# Designing a nanobody against a YcfA-like protein

The starting design was a 124-residue nanobody directed at a bacterial YcfA-like protein.

Target sequence: MWYYNFVTKRQKRLEKVRNNPKNVRFEELDQLLLEFGFKRRQPRSGSSHFIYIRGQLRLTIPMNRPHLREVYVKSVVKLLDEIENE

Starting nanobody: EVQLVESGGGLVRAGGSLRLSCAASLRTYTLSDLSAGWFRQDPGKEREFVAAISGSGGSTSYPDSVKGRFTISKDNARNAVYLQMNNLKPEDTAVYYCAVDLSSDSPDFPILYWGQGTQVTVSS

Backbone model:
């Protein structure tokens, strides 16, 4: 069946982040959150972080360079896995 | 699904007491691993921190505006978080929200899951 061989862009991106959480850039996590239906907001001007809202969830993600902290990425991956496995 | 449901709100006269409850259904998360808190919100304002409790329940935190009057507690076996509110004042009128922090890291960048809120109204 063709749908068994199908890998969505969202699923592939989540797998990439899960498998290498030390090398995740802000832009990668941003795109993944948007694909999961989060709405991005920027706090007042000059802020170095973004707020993401989805229903009852509110995340704050810093624009860290060059990569986001591994522990934070792992927490976000666990959350996205929870959403996907509902 | 993850779900938080607050109860125990209502109308009370100044000087009175209320006990808020937050029933949690956390699926793959375990309440004893999570810090939890209560926040409140007036219309048109940002949510204000009211109380926090560590995963184990051994550490609590309060702003000066409620310290000595409010007590957060949790029952990890029952998946519940509580807020005992004593000596209530009209200024305590707000929608009260339970929240859990689903992150394993920084208090500066939490992953907050919010309840739906319960109204508390304190009349003079």
């Amino acid at each position: 069946m063709w749908y068994y061989n199908f890998v969505t862009k969202r699923q592939k991106r989540l797998e990439k982040v899960r498998n290498n959480p030390k090398n995740v850039r802000f832009e990668e996590l941003d795109q993944l959150l948007l694909e999961f239906g989060f709405k991005r907001r920027q706090p007042r001007s000059g802020s170095s972080h973004f707020i993401y809202i989805r229903g009852q969830l509110r995340l704050t993600i810093p624009m860290n360079r060059p990569h986001l902290r591994e522990v934070y990425v792992k927490s976000v991956v666990k959350l996205l896995d929870e959403i996907e496995n509902e | 699904e993850v779900q938080l449901v607050e109860s125990g709100g209502g109308l009370v006269r100044a000087g009175g007491s209320l006990r808020l409850s937050c029933a949690a259904s956390l699926r793959t998360y375990t309440l004893s691993d999570l810090s939890a808190g209560w926040f409140r919100q007036d219309p048109g304002k940002e949510r204000e921190f009211v109380a926090a409790i560590s995963g184990s329940g051994g550490s609590t935190s309060y702003p000066d505006s409620v310290k000595g009057r409010f007590t957060i507690s949790k029952d990890n076996a029952r998946n519940a978080v509580y807020l005992q509110m004593n000596n209530l004042k009209p200024e305590d009128t707000a929608v009260y929200y339970c929240a859990v922090d689903l992150s394993s890291d920084s208090p500066d960048f939490p992953i907050l899951y919010w309840g739906q809120g319960t109204q508390v109204t304190v009349s003079s």

Numbering runs sequentially along each chain rather than following an antibody scheme. The nanobody's CDR3 lay along a target strand, with the backbones of binder L112 and W114 hydrogen-bonded to target R58 and Q56. Binder F109 rested against target T60, P62 and Y72, and I111 against target L59, S75 and V76. In CDR1, R27, T28 and Y29 gathered around E82 on a target helix.

All structures and effects here came from comparing computed models of the complex, not from measurement. Each variant was built from and compared with the working design, which was replaced only when a variant improved on it.

## 1. Positions 27 and 112

R to E at position 27, with L to W at position 112, was predicted to weaken binding. Binder R27 had formed a salt bridge with target E82, whereas glutamate put a negative charge beside that acid. W112 kept the backbone bond to target R58, so repulsion was the likelier cause, though it was not isolated.

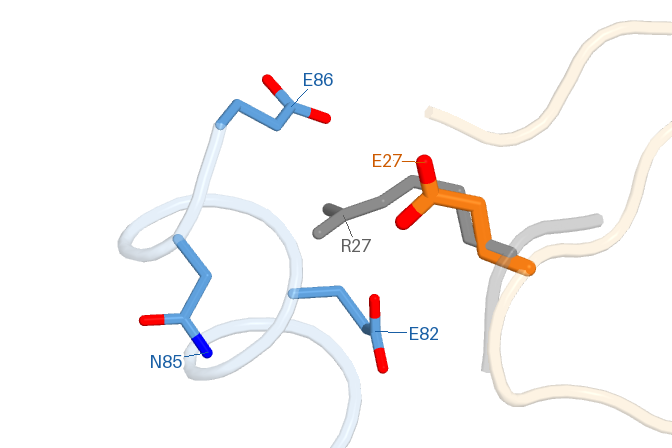
R to E at position 27 near target E82, N85 and E86, with the old side chain gray, the new one orange and target residues blue. Only one of the repeated predictions is pictured each time, with dashes for its possible hydrogen bonds; a bond that most other predictions lack is treated as absent in the text.

## 2. Position 110

P to A at position 110 was expected to enhance affinity. Proline had only grazed the target strand and has no backbone NH to donate. Alanine made a backbone hydrogen bond with target T60 and touched target Y72, probably extending the strand pairing. This became the working design.

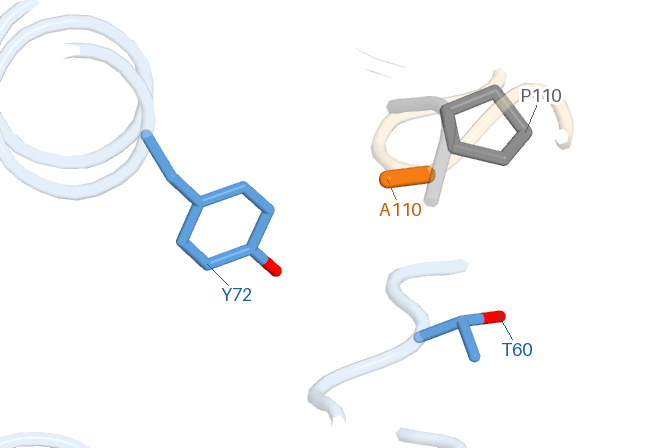
P to A at position 110, with target T60 and Y72.

## 3. Positions 108 and 112

D to H at position 108 and L to K at position 112 were predicted to destabilize the complex greatly. Binder D108 had lacked a lasting contact, and L112 had bonded to target R58 through its backbone. The variant could not be placed reliably, leaving no contacts to explain the loss.

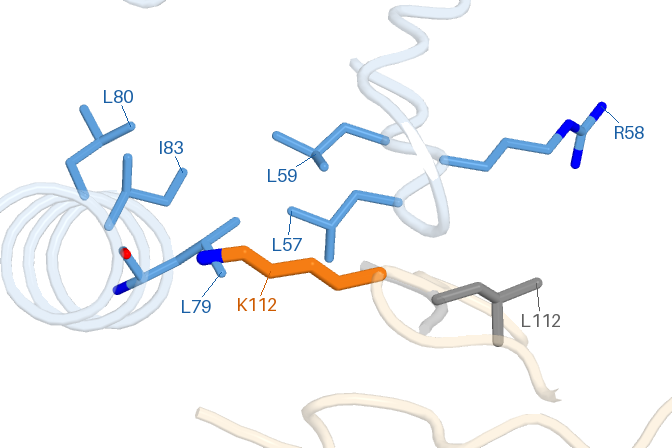
L to K at position 112, overlaid on the earlier pose near target L57, R58 and L59.

## 4. Positions 28, 108 and 113

Three substitutions, T to L at position 28, D to H at position 108 and Y to L at position 113, were predicted to strengthen binding. Binder L28 lay against target K78, D81 and E82, hydrogen-bonding through its backbone where threonine had used its side chain. H108 reached target P62, and L113 retained contact with target Q56 and L57. Binder V2 also settled against target L57 and I83. Broader nonpolar contact may have helped, but no one substitution could be credited. All three were carried forward.

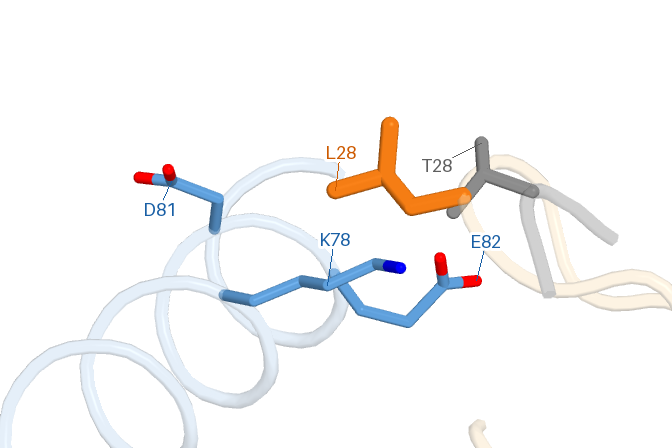
T to L at position 28, with target K78, D81 and E82.

## 5. Positions 107, 111 and 113

Combining P to E at position 107, I to H at position 111 and L to F at position 113 was far inferior by the score. No dependable pose emerged. Binder I111 had occupied a largely nonpolar patch of target L59, S75, V76 and L79, which histidine might suit poorly.

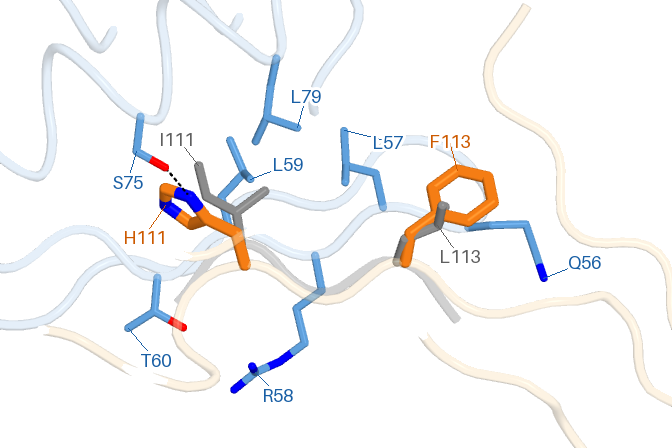
I to H at position 111 and L to F at position 113, with target Q56, L57, L59, S75 and L79.

## 6. Position 110

A to G at position 110 left predicted affinity about unchanged. Glycine preserved the backbone bond to target T60, suggesting that this bond mattered more than alanine's methyl group. The working design kept A110.

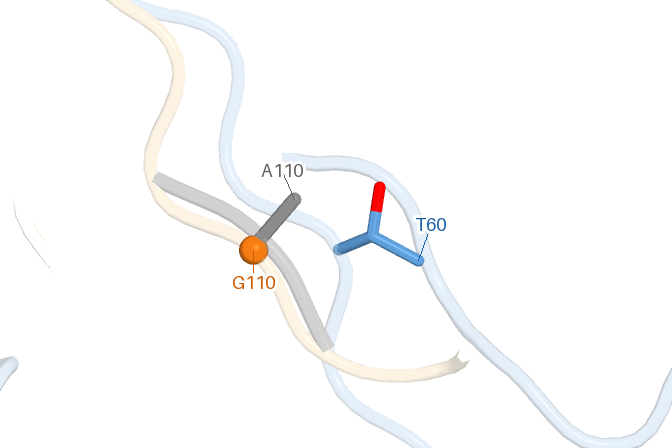
A to G at position 110, beside target T60.

## 7. Positions 28, 108 and 110

L to Y at position 28, H to W at position 108 and A to M at position 110 scored about level with the working design. Binder Y28 added a hydrogen bond to target N85, and M110 touched target Y72 while keeping its backbone bond. However, W108 and F109 lost contact with target P62, and F109 also left target I61 and Y72. Gains and losses may have cancelled, and nothing was adopted.

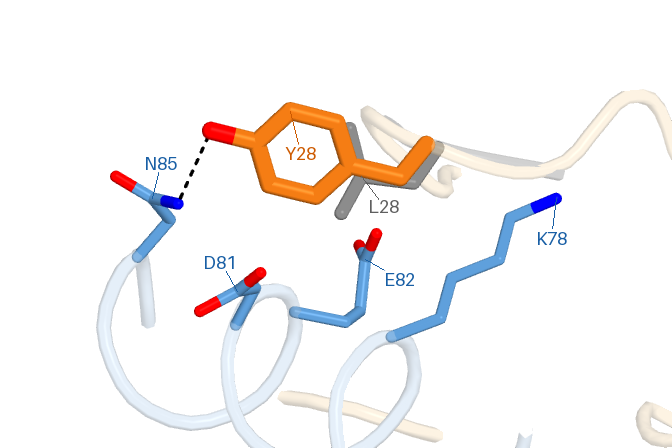
L to Y at position 28, with target K78, D81, E82 and N85.

## 8. Position 111

On its own, I to H at position 111 was expected to reduce affinity. Histidine gained a hydrogen bond to target S75 but gave up target V76 and L79, while binder F109 lost target I61, P62 and Y72. The polar bond apparently could not repay the lost hydrophobic packing.

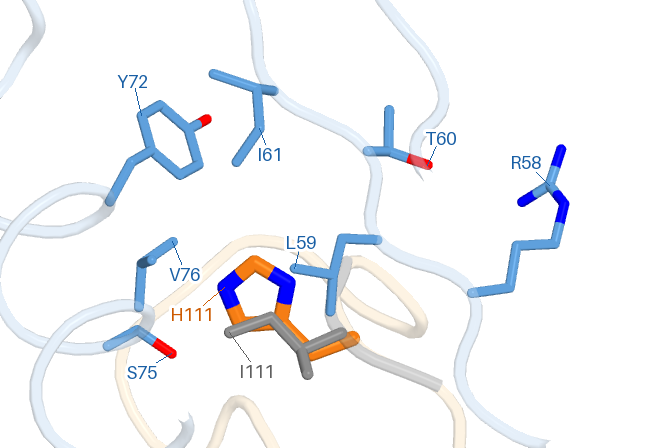
I to H at position 111, with target L59, I61, S75 and V76.

## 9. Position 28

L to R at position 28 was predicted to weaken binding. Despite the nearby acids, arginine formed no salt bridge. It bonded to the backbone of target D81 and lost leucine's contacts with target K78, whose positive charge may have disfavored it. Binder V2 and L26 also lost packing contacts.

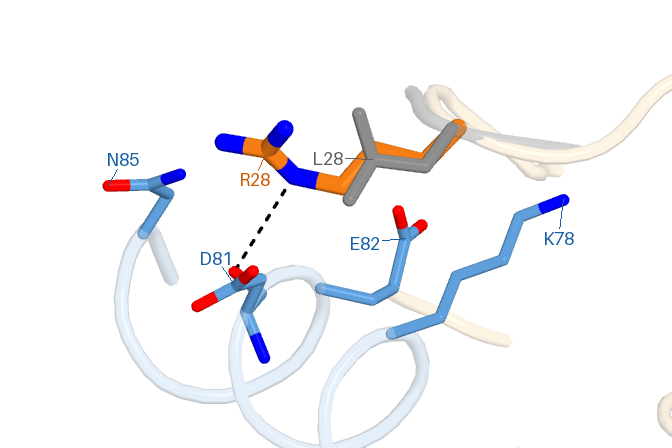
L to R at position 28, with target K78, D81 and E82.

## 10. Positions 28, 104 and 112

Together, L to F at position 28, S to I at position 104 and L to D at position 112 were expected to reduce affinity sharply. Binder F28 lost target K78, I104 remained peripheral, and D112 gained a salt bridge with target R58. These contacts did not explain so large a decline.

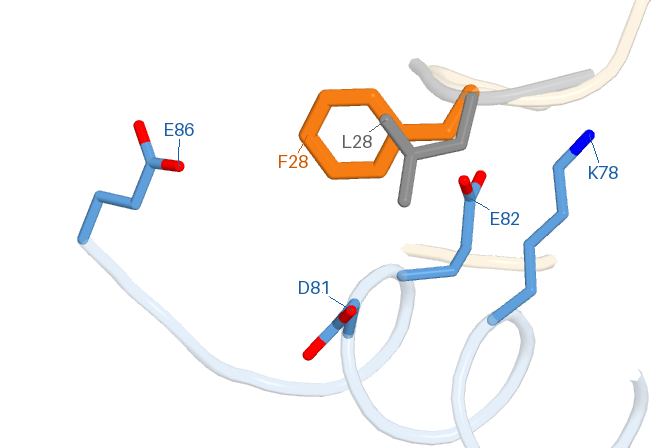
L to F at position 28, with target K78, D81 and E82.

## 11. Positions 28, 109 and 112

L to G at position 28, F to S at position 109 and L to Y at position 112 were predicted to destabilize the complex severely. Binder F109 had covered target I61, P62, Y72, S75 and V76, but serine held none of them. G28 retained only a backbone bond to target K78, and Y112 still paired with target R58. Stripping nonpolar surface from both loops plausibly caused the loss.

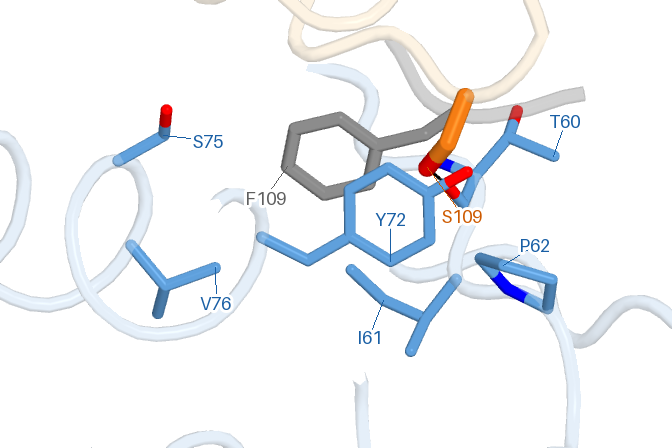
F to S at position 109, with target I61, P62, Y72, S75 and V76.

## 12. Position 113

L to W at position 113 was far inferior by the score. Tryptophan kept target L57 and exchanged target Q56 for I83, while binder V2 lost both L57 and I83. The bulky ring seemed to displace its neighbor from their shared hydrophobic surface.

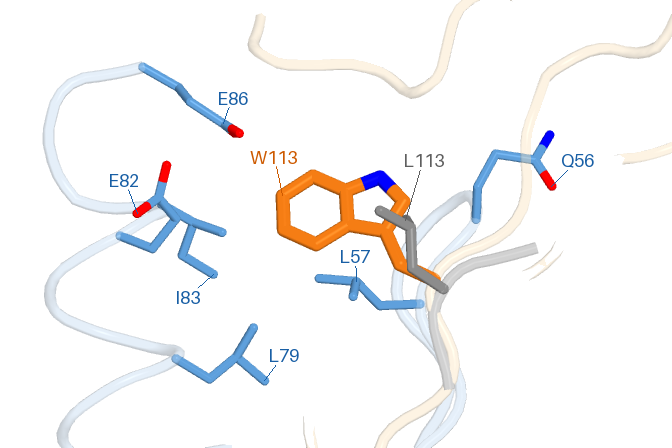
L to W at position 113, with target Q56, L57 and I83.

## 13. Positions 104 and 113

S to G at position 104, with L to F at position 113, was predicted to weaken binding. Binder S104 had only brushed the target, and glycine made no consistent contact. F113 kept leucine's partners, but binder V2 again left target L57 and I83, consistent with crowding by a ring. A salt bridge from binder R27 to target E82 evidently did not compensate.

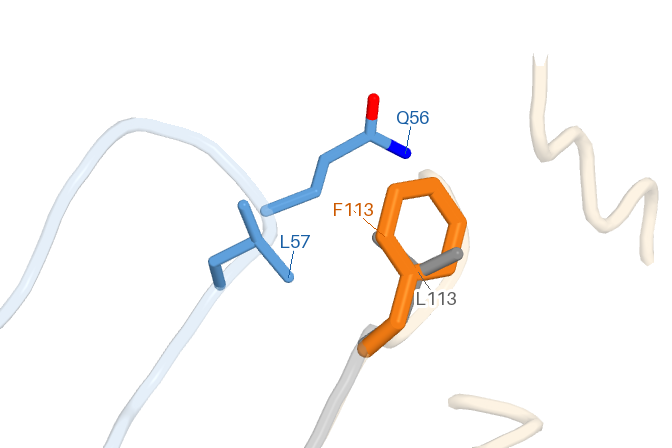
L to F at position 113, with target Q56 and L57.

## 14. Positions 103 and 112

S to A at position 103 and L to K at position 112 were predicted to stabilize the complex. Neither changed its own contacts: binder 103 still skimmed target S75, and 112 still paired with target R58. However, binder D105 gained a salt bridge with target R69 and a hydrogen bond and packing with target Y72, perhaps through a loop adjustment. Both substitutions entered the working design. It now held H108 and K112, the pair that had fared badly in variant 3, so their effect apparently depended on the surrounding sequence.

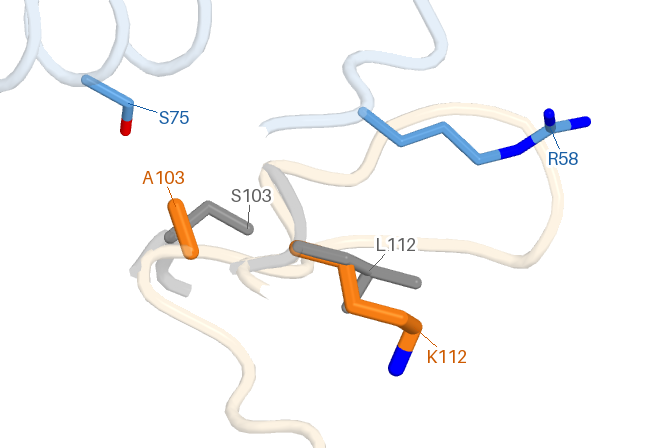
L to K at position 112 and S to A at position 103, with target R58 and S75.

## 15. Positions 102, 109 and 112

L to R at position 102, F to W at position 109 and K to Q at position 112 were expected to lower affinity greatly. The binding mode became uncertain. Charge at binder 102, near target L57 and L79, or extra bulk at the well-packed 109 could have contributed.

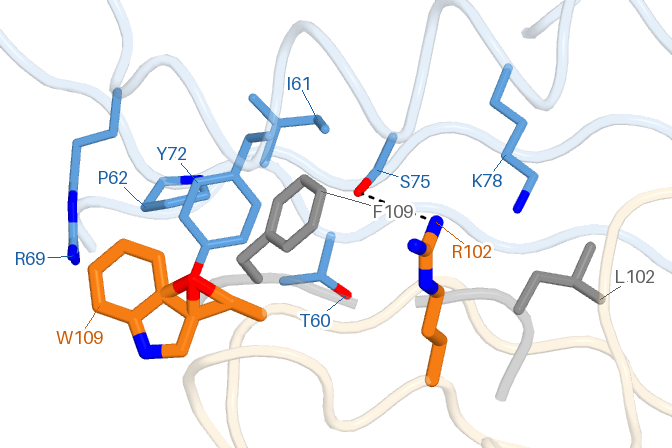
F to W at position 109 and L to R at position 102, with target P62, Y72, S75 and K78.

## 16. Positions 28, 107 and 111

L to M at position 28, P to H at position 107 and I to R at position 111 were far inferior by the score. No trustworthy placement was found. Arginine at binder 111 was a reasonable suspect, since it would bring charge onto the target's hydrophobic patch.

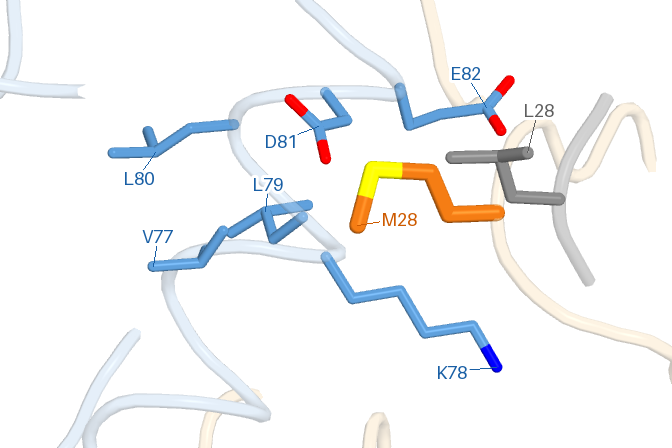
L to M at position 28, overlaid on the earlier pose near target K78, D81 and E82.

## 17. Position 111

I to N at position 111 was predicted to weaken binding drastically. This substitution alone left the pose unresolved. Asparagine is close to isoleucine in size but polar, suggesting that target L59, V76 and L79 needed a nonpolar partner.

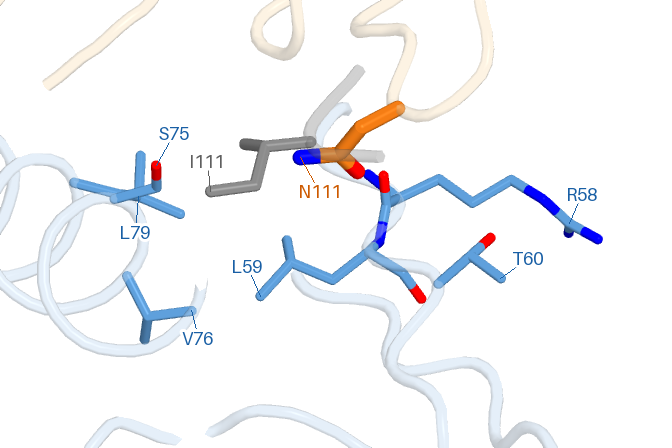
I to N at position 111, overlaid on the earlier pose near target L59, S75, V76 and L79.

## 18. Positions 29, 109 and 113

Y to W at position 29, F to I at position 109 and L to F at position 113 were predicted to destabilize the complex greatly. Binder W29 lost tyrosine's hydrogen bond to the backbone of target L79, and I109 reached only target L59 and Y72. F113 held its contacts, but binder V2 left target L57, and D105 lost its polar bonds. Any of these losses could have contributed.

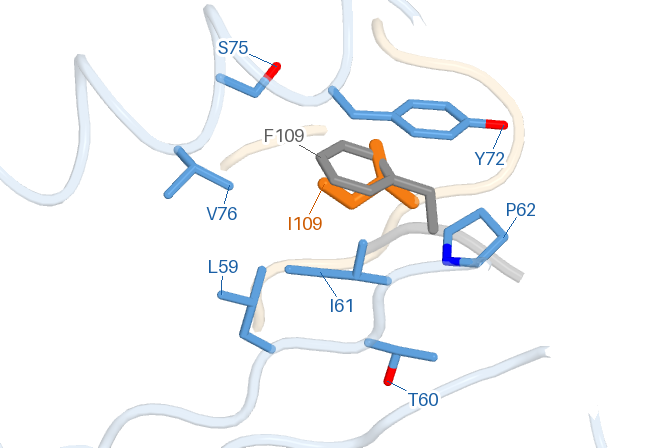
F to I at position 109, with target L59, I61, P62, Y72 and V76.

## What the target wants

The best design was variant 14, carrying L28, A103, H108, A110, K112 and L113. It was far superior to the start by the score, and its interface was predicted with confidence.

Final nanobody: EVQLVESGGGLVRAGGSLRLSCAASLRLYTLSDLSAGWFRQDPGKEREFVAAISGSGGSTSYPDSVKGRFTISKDNARNAVYLQMNNLKPEDTAVYYCAVDLASDSPHFAIKLWGQGTQVTVSS

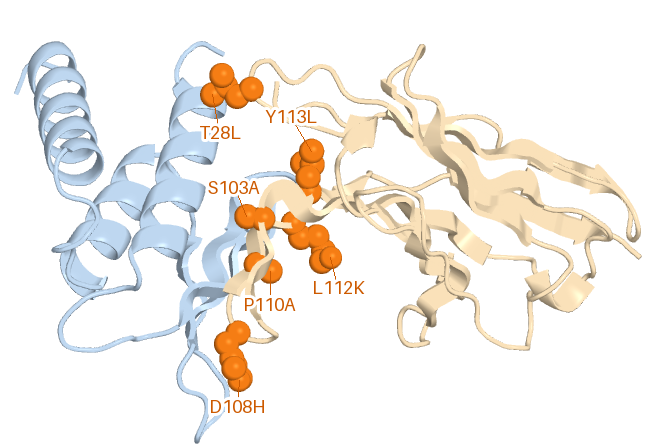
The final complex, with the target pale blue, the binder pale orange and side chains that differ from the start as orange spheres.

The predictions favored a binder that paired its backbone at positions 110, 112 and 114 with target T60, R58 and Q56. Position 110 needed a free NH, which alanine and glycine supplied equally well. Beside this strand, they favored hydrophobic I111 against target L59, V76 and L79, and a compact L113 that left room for binder V2. F109 covered target P62 and Y72, although its replacements were tested only in combinations.

Around the edges, the favored design set L28 and Y29 against the target helix at K78 and E82, and an acidic D105 opposite target R69. The predictions argued against proline at 110, polar residues at 111, large rings at 113, arginine at 28 and, less certainly, an acid at 27 beside target E82.